The target is a Uma2 family endonuclease from Chloroflexota: MSEGLENRERDLEKKRKDYAEGGIPEYWIIDPQEQKITVLKLEGVAYAVHGEFAPGVSASSALLNGFSVDVEAVFAAAKQ

The starting binder is a 121-residue nanobody: QVQLVESGGGLVQPGGSLRLSCAASGIIFHIMAEGWYRQAPGKQRELVARSILGVIKEYADSVKGRFTISRDNDKSTVYLQMNSLKPEDTAVYYCNIIYPDARTRGMSESWGQGTQVTVSS

Modelled complex:
Amino acid sequence: MSEGLENRERDLEKKRKDYAEGGIPEYWIIDPQEQKITVLKLEGVAYAVHGEFAPGVSASSALLNGFSVDVEAVFAAAKQ
Amino acid sequence: QVQLVESGGGLVQPGGSLRLSCAASGIIFHIMAEGWYRQAPGKQRELVARSILGVIKEYADSVKGRFTISRDNDKSTVYLQMNSLKPEDTAVYYCNIIYPDARTRGMSESWGQGTQVTVSS
Repeated sequence: MSEGLENRERDLEKKRKDYAEGGIPEYWIIDPQEQKITVLKLEGVAYAVHGEFAPGVSASSALLNGFSVDVEAVFAAAKQ
Repeated sequence: QVQLVESGGGLVQPGGSLRLSCAASGIIFHIMAEGWYRQAPGKQRELVARSILGVIKEYADSVKGRFTISRDNDKSTVYLQMNSLKPEDTAVYYCNIIYPDARTRGMSESWGQGTQVTVSS
């Protein structure tokens, strides 16, 4: 159980680094276990956190004005 | 530049089924939204199905319960499963995606060239 979580965190960190090196300007991490959505914006060569969003609010894009999703709805749909 | 190619269209009888595919020709690391639109001759292009982050799905009222949008991230392919087809579904079907684009450092939208679906007895 805890071993799987540590491996997942390493995989997410590697993917975050790979995306930054590839120049991907925005990246969304949907975490069902933590019940949060993290939106990262590339600033220079590394990601800065645009926001961390929990059920009860909407997660918004840093780059595309007006693009947002209800966090509660995302996790409700992901259970199906 | 990402290009999208639709396939799976054709002629089918009312009540029949088709599965449309939309394959990306470039490397796509992360898709924000994907959608299927359709346009019949002389009409405006209309939304058929949209998926946001691969989880929030929206359908036109006329296709709810009959059409299902999905994607396969490993193949960079978006699908539209169309069941219980009706003559009113006859149109050219287009896919699109919205994705963060390393080349422009912004969000980009790509469209396919379209595939014809004809529902006729």

The site is largely hydrophobic. Target W28, I30 and V69 sit on strands, near F67 on a loop and a helix carrying A73, V74, A77 and A78. The site continues across target Y19, the G23–P25 loop, the acidic E26, and L42, L63 and L64.

Residues are numbered sequentially along each chain, without an antibody scheme, and every substitution is in the binder. All structures and outcomes here are computed, with no experiment behind them.

Trial 1 makes L53Q+R105M+G106Y, and the predicted hold on the target is far looser than the starting design's. In CDR2, L53 rests against target W28, I30 and V69, while CDR3 residues 105 and 106 only graze the surface. The variant has no reliable pose. A polar glutamine plausibly suits that greasy patch poorly, though its effect is not isolated.

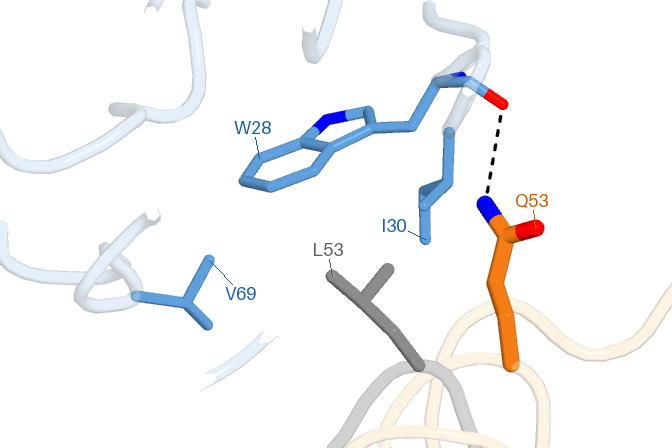
L53Q beside target W28, I30 and V69, with the old side chain gray, the new one orange and target residues blue. Only one of the repeated predictions is pictured each time, with dashes for its possible hydrogen bonds; the text counts only contacts that most of the models share.

Assuming the binder acquires M32F+A102L+G106R in trial 2, the complex is expected to be much less stable. M32 in CDR1 originally meets target W28 and F67, and A102 in CDR3 lies against target G23. Either larger side chain could crowd its neighbors, but the variant cannot be placed confidently enough to tell.

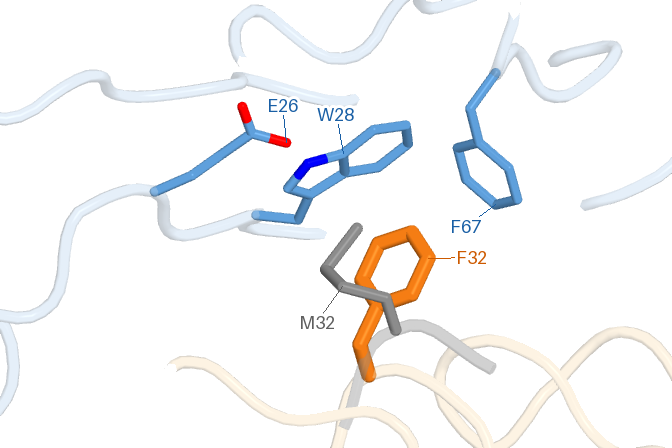
M32F with target E26, W28 and F67.

For the binder carrying I56L+G106R in trial 3, predicted association is on par with the running best, still the starting design. Leucine keeps this CDR2 position's contacts with target A73 and V74 and adds V69, to no evident benefit. R106, like the glycine, only brushes target P25 and L63.

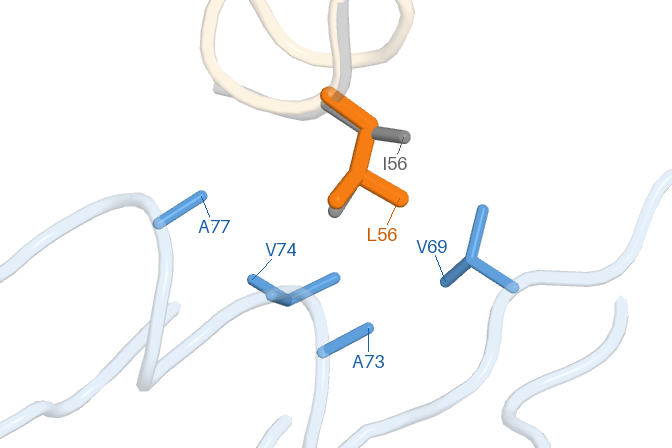
I56L with target V69, A73, V74 and A77.

Trial 4, P100N+G106S, is predicted to be strongly affinity-reducing. In CDR3, N100 keeps proline's contacts with target I24, P25 and E26 and adds a hydrogen bond to the E26 backbone, while S106 stays peripheral. Other CDR3 contacts appear, but binder F29 loses target Y19 and binder H30 loses target Y27. Proline's rigidity may help seat both loops.

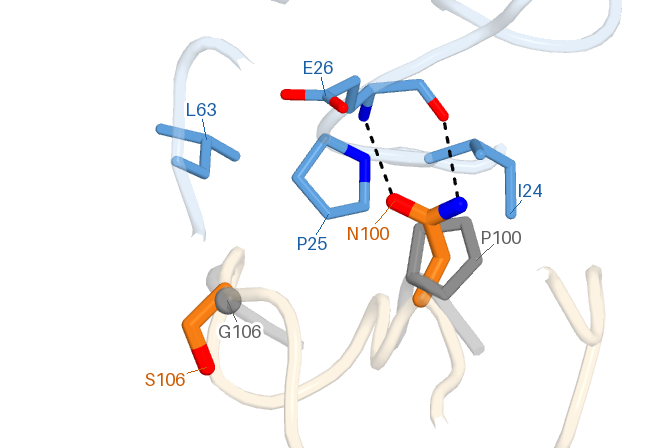
P100N+G106S with target I24, P25, E26 and L63.

Following I28T+I56L+R105G in trial 5, the target is expected to be bound about as well as by the running best, so nothing is kept. Binder position 28 in CDR1 has no lasting contact either way, L56 again reaches target V69, and removing the R105 side chain costs only glancing contacts.

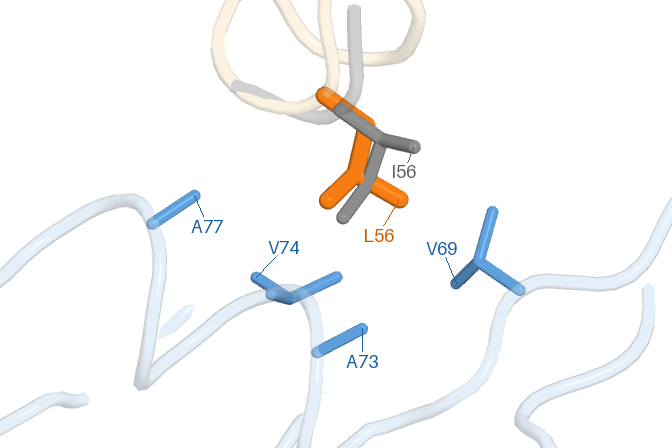
I56L among target V69, A73, V74 and A77.

Trial 6 makes I31L+G106R, and the predicted hold is tighter. Position 31 in CDR1 has no steady contact before or after, and R106 merely skims target P25. Nearby, binder I28 settles onto target Y19 and I24, while binder F29 gives up its packing and backbone hydrogen bond with Y19. Since G106R brought no gain in trial 3, a reshaping of CDR1 by L31 is plausible but unproven. Both substitutions carry forward.

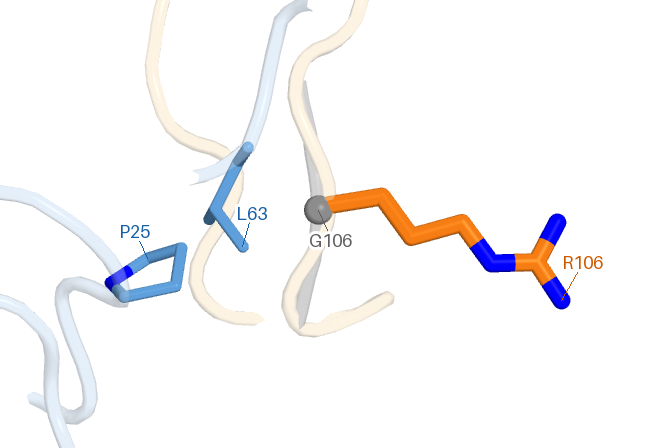
G106R with target P25 and L63.

If the binder acquires I28V+H30L+I52W in trial 7, the modelled complex is much less stable. The shorter V28 lets go of target Y19 and I24. L30 touches both, but lacks histidine's packing and backbone hydrogen bond with target W28. In CDR2, W52 meets target F67 as isoleucine did, adding bulk without new partners. Any of the three could contribute.

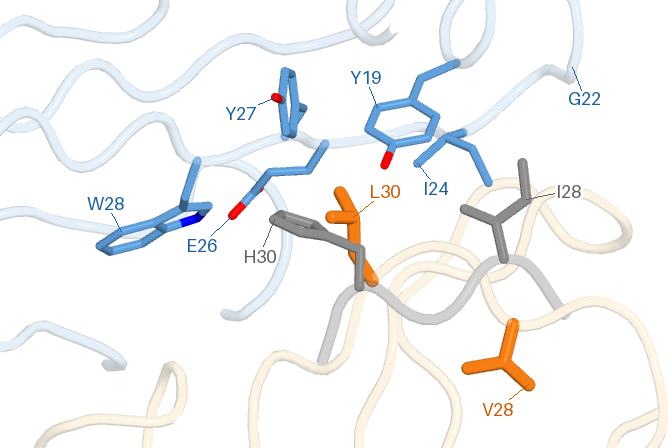
H30L+I28V with target Y19, I24, Y27 and W28.

With I28F+V55S+R105G in trial 8, association is computed to be strongly disfavored relative to the running best. F28 retains target Y19 and I24, and R105G was tolerated in trial 5. Suspicion therefore falls on CDR2, where S55 trades valine's packing against target V74 and A78 for a hydrogen bond to the V74 backbone. That bond competes with water and may not repay the lost hydrophobic contact.

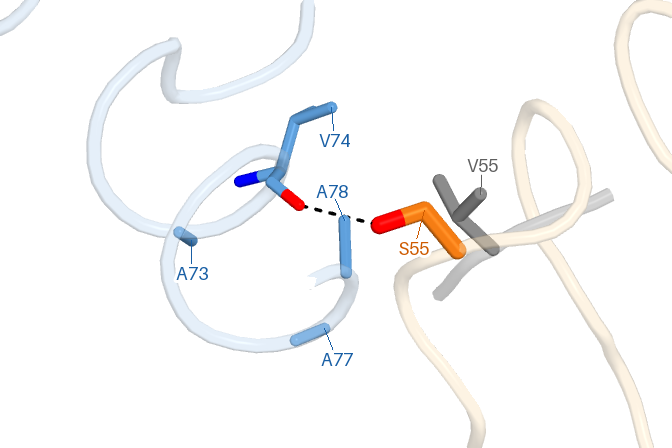
V55S with target A73, V74, A77 and A78.

Trial 9, F29L+H30D+L53I, is predicted to be affinity-enhancing. I53 keeps target W28 and V69 and exchanges target I30 for F67 and V74, so its earlier branching may fit the hydrophobic patch better. D30 drops histidine's contacts with target Y27 and W28 but hydrogen-bonds to Y19, a natural partner for a carboxylate. L29 loses phenylalanine's faint touch on that tyrosine.

Elsewhere, binder R105 gains packing against target L42 and binder V55 against target A77, while binder I28 disengages. The three substitutions share the credit and join the running best.

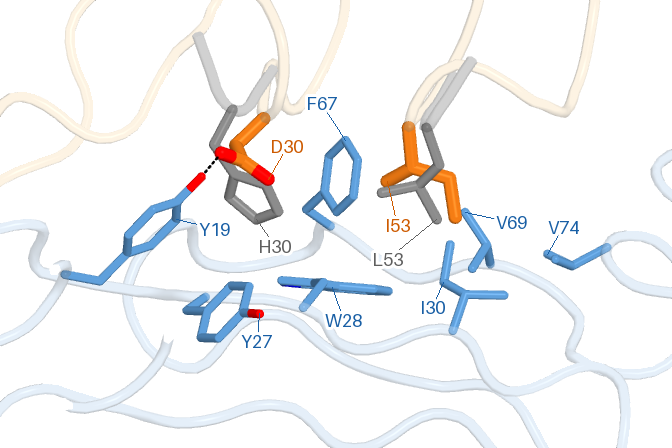
L53I+H30D with target Y19, W28, F67, V69 and V74.

Following V55S+R105V in trial 10, the target is expected to be bound far worse, and no dependable pose emerges. V55 had covered target V74 and A77, while R105 lay against target L42 and hydrogen-bonded to the G44 backbone. Serine offers little nonpolar surface and valine lacks arginine's reach, so both contacts may suffer.

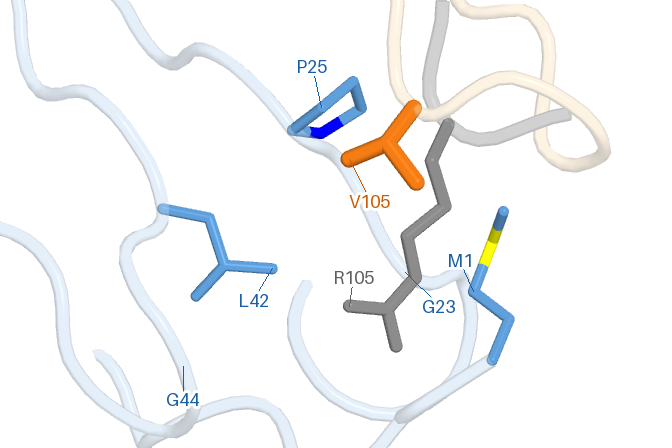
R105V with target G23, P25, L42 and G44.

Trial 11 makes M32F+I56L, and the predicted hold is far looser. F32 keeps target W28 and F67 and adds L64, and L56 adds target V69, but binder I53 slips from target F67 toward I30. Because I56L was tolerated twice earlier, the likelier problem is a rigid ring replacing flexible methionine.

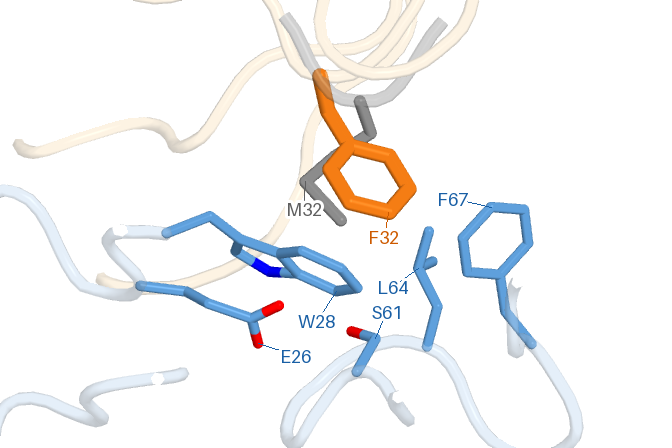
M32F with target W28, L64 and F67.

Assuming the binder acquires M32V+V55Y+R105H in trial 12, the complex is expected to be much less stable. V32 loses target W28, and H105 loses arginine's hold on target L42 and G44. The bulky Y55 keeps target V74 but swaps A77 for I30 and A78. A new salt bridge between binder D30 and target K15 apparently cannot compensate.

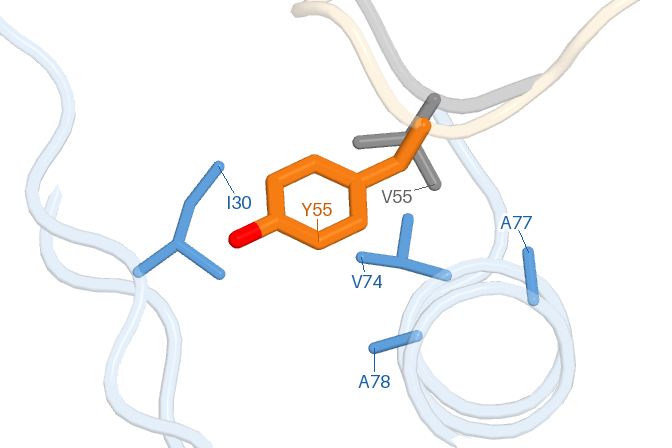
V55Y with target I30, V74, A77 and A78.

For the binder carrying D30H+I53E+I98L in trial 13, predicted association is strongly disfavored, with no trustworthy pose. Histidine replaces the aspartate bonded to target Y19, but it served in earlier designs, and I98 in CDR3 hardly reaches target L64. The main suspect is E53, which would bury a charge among target W28, F67, V69 and V74.

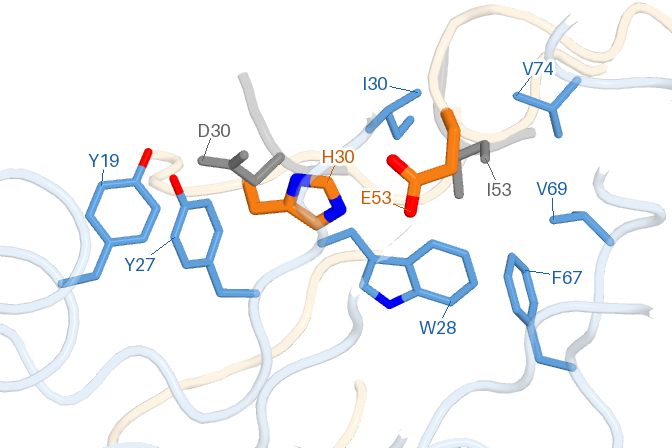
I53E+D30H laid onto the earlier design's pose, with target Y19, W28, F67, V69 and V74.

Trial 14, M32F+I53L, is computed to be strongly affinity-reducing. F32 adds target E26 to methionine's contacts, while L53 regains target I30 at the expense of F67 and V74. The effects cannot be separated, but every variant with F32 so far has fared badly.

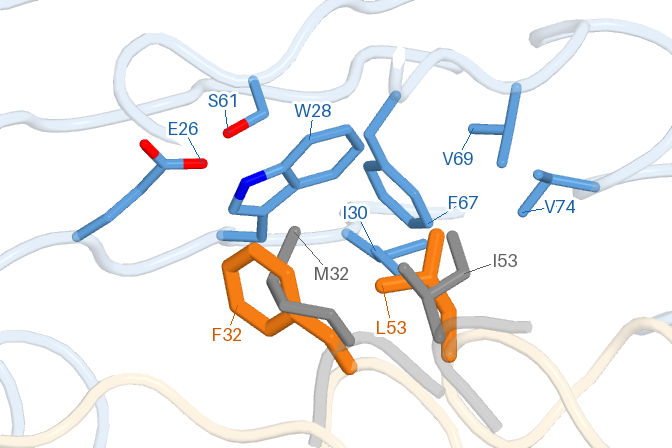
M32F+I53L with target E26, W28, I30, F67 and V74.

Following I56V+A102S in trial 15, the target is expected to be bound about as well as by the running best, which stays unchanged. V56 retains target A73 and V74 and adds V69, and S102 sits against target G23 and I24 just as alanine does. Both positions seem to accept modest changes.

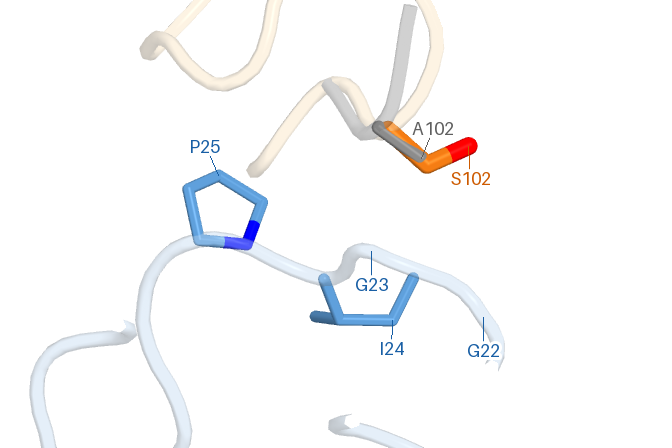
A102S with target G22, G23, I24 and P25.

Trial 16 makes D101Y+M107Y in CDR3, and the predicted hold is looser. Position 101 only skims target P25 in either form. Y107 keeps methionine's contacts with target E26, L63 and L64 and adds a hydrogen bond to E26. Binder I53 shifts from target F67 to I30, but the contacts do not clearly explain the decline.

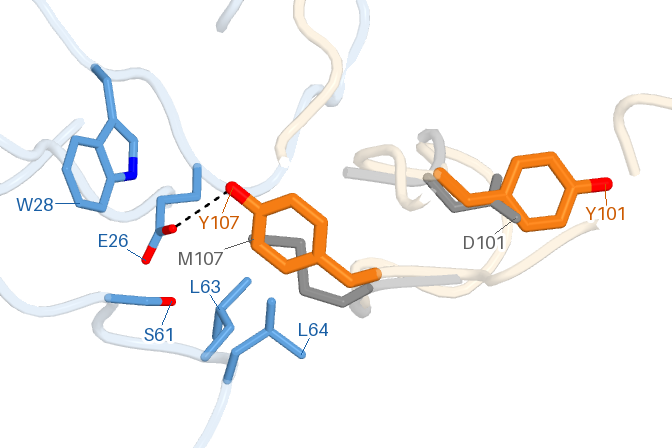
M107Y+D101Y with target E26, L63 and L64.

The best design overall comes from trial 9 and carries F29L+H30D+I31L+L53I+G106R, with a confidently predicted interface: QVQLVESGGGLVQPGGSLRLSCAASGIILDLMAEGWYRQAPGKQRELVARSIIGVIKEYADSVKGRFTISRDNDKSTVYLQMNSLKPEDTAVYYCNIIYPDARTRRMSESWGQGTQVTVSS

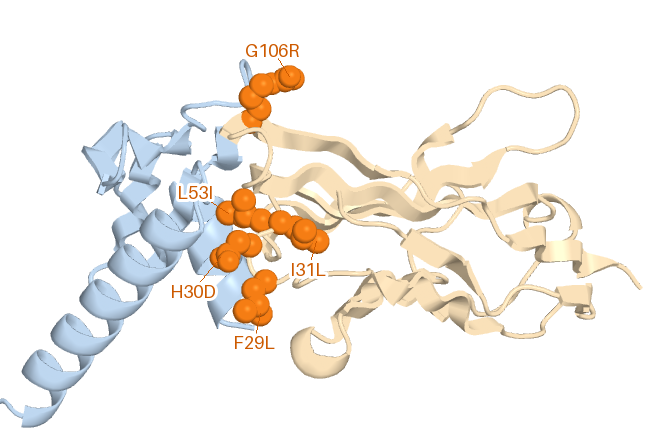
The final complex, with the target pale blue, the binder pale orange and side chains that differ from the start as orange spheres.

Against this target, the predictions favor a core of medium-sized, nonaromatic hydrophobic side chains. Binder M32, I52 and I53 cover the patch around target W28 and F67, while V55 and I56 lie along the helix bearing target V74. Position 56 also appears to accept leucine or valine.

Around that core, they favor binder D30 hydrogen-bonding to target Y19, P100 and a small residue at 102 against the target's G23–P25 loop, R105 reaching target L42 and G44, and M107 across target E26, L63 and L64.

The substitutions to avoid, all judged in combination with others, are polar or charged residues at 53, serine at 55, aromatic rings at 32, 52, 55 or 107, and asparagine in place of P100. An extra hydrogen bond or salt bridge does not reliably improve predicted binding when the surrounding packing is disturbed.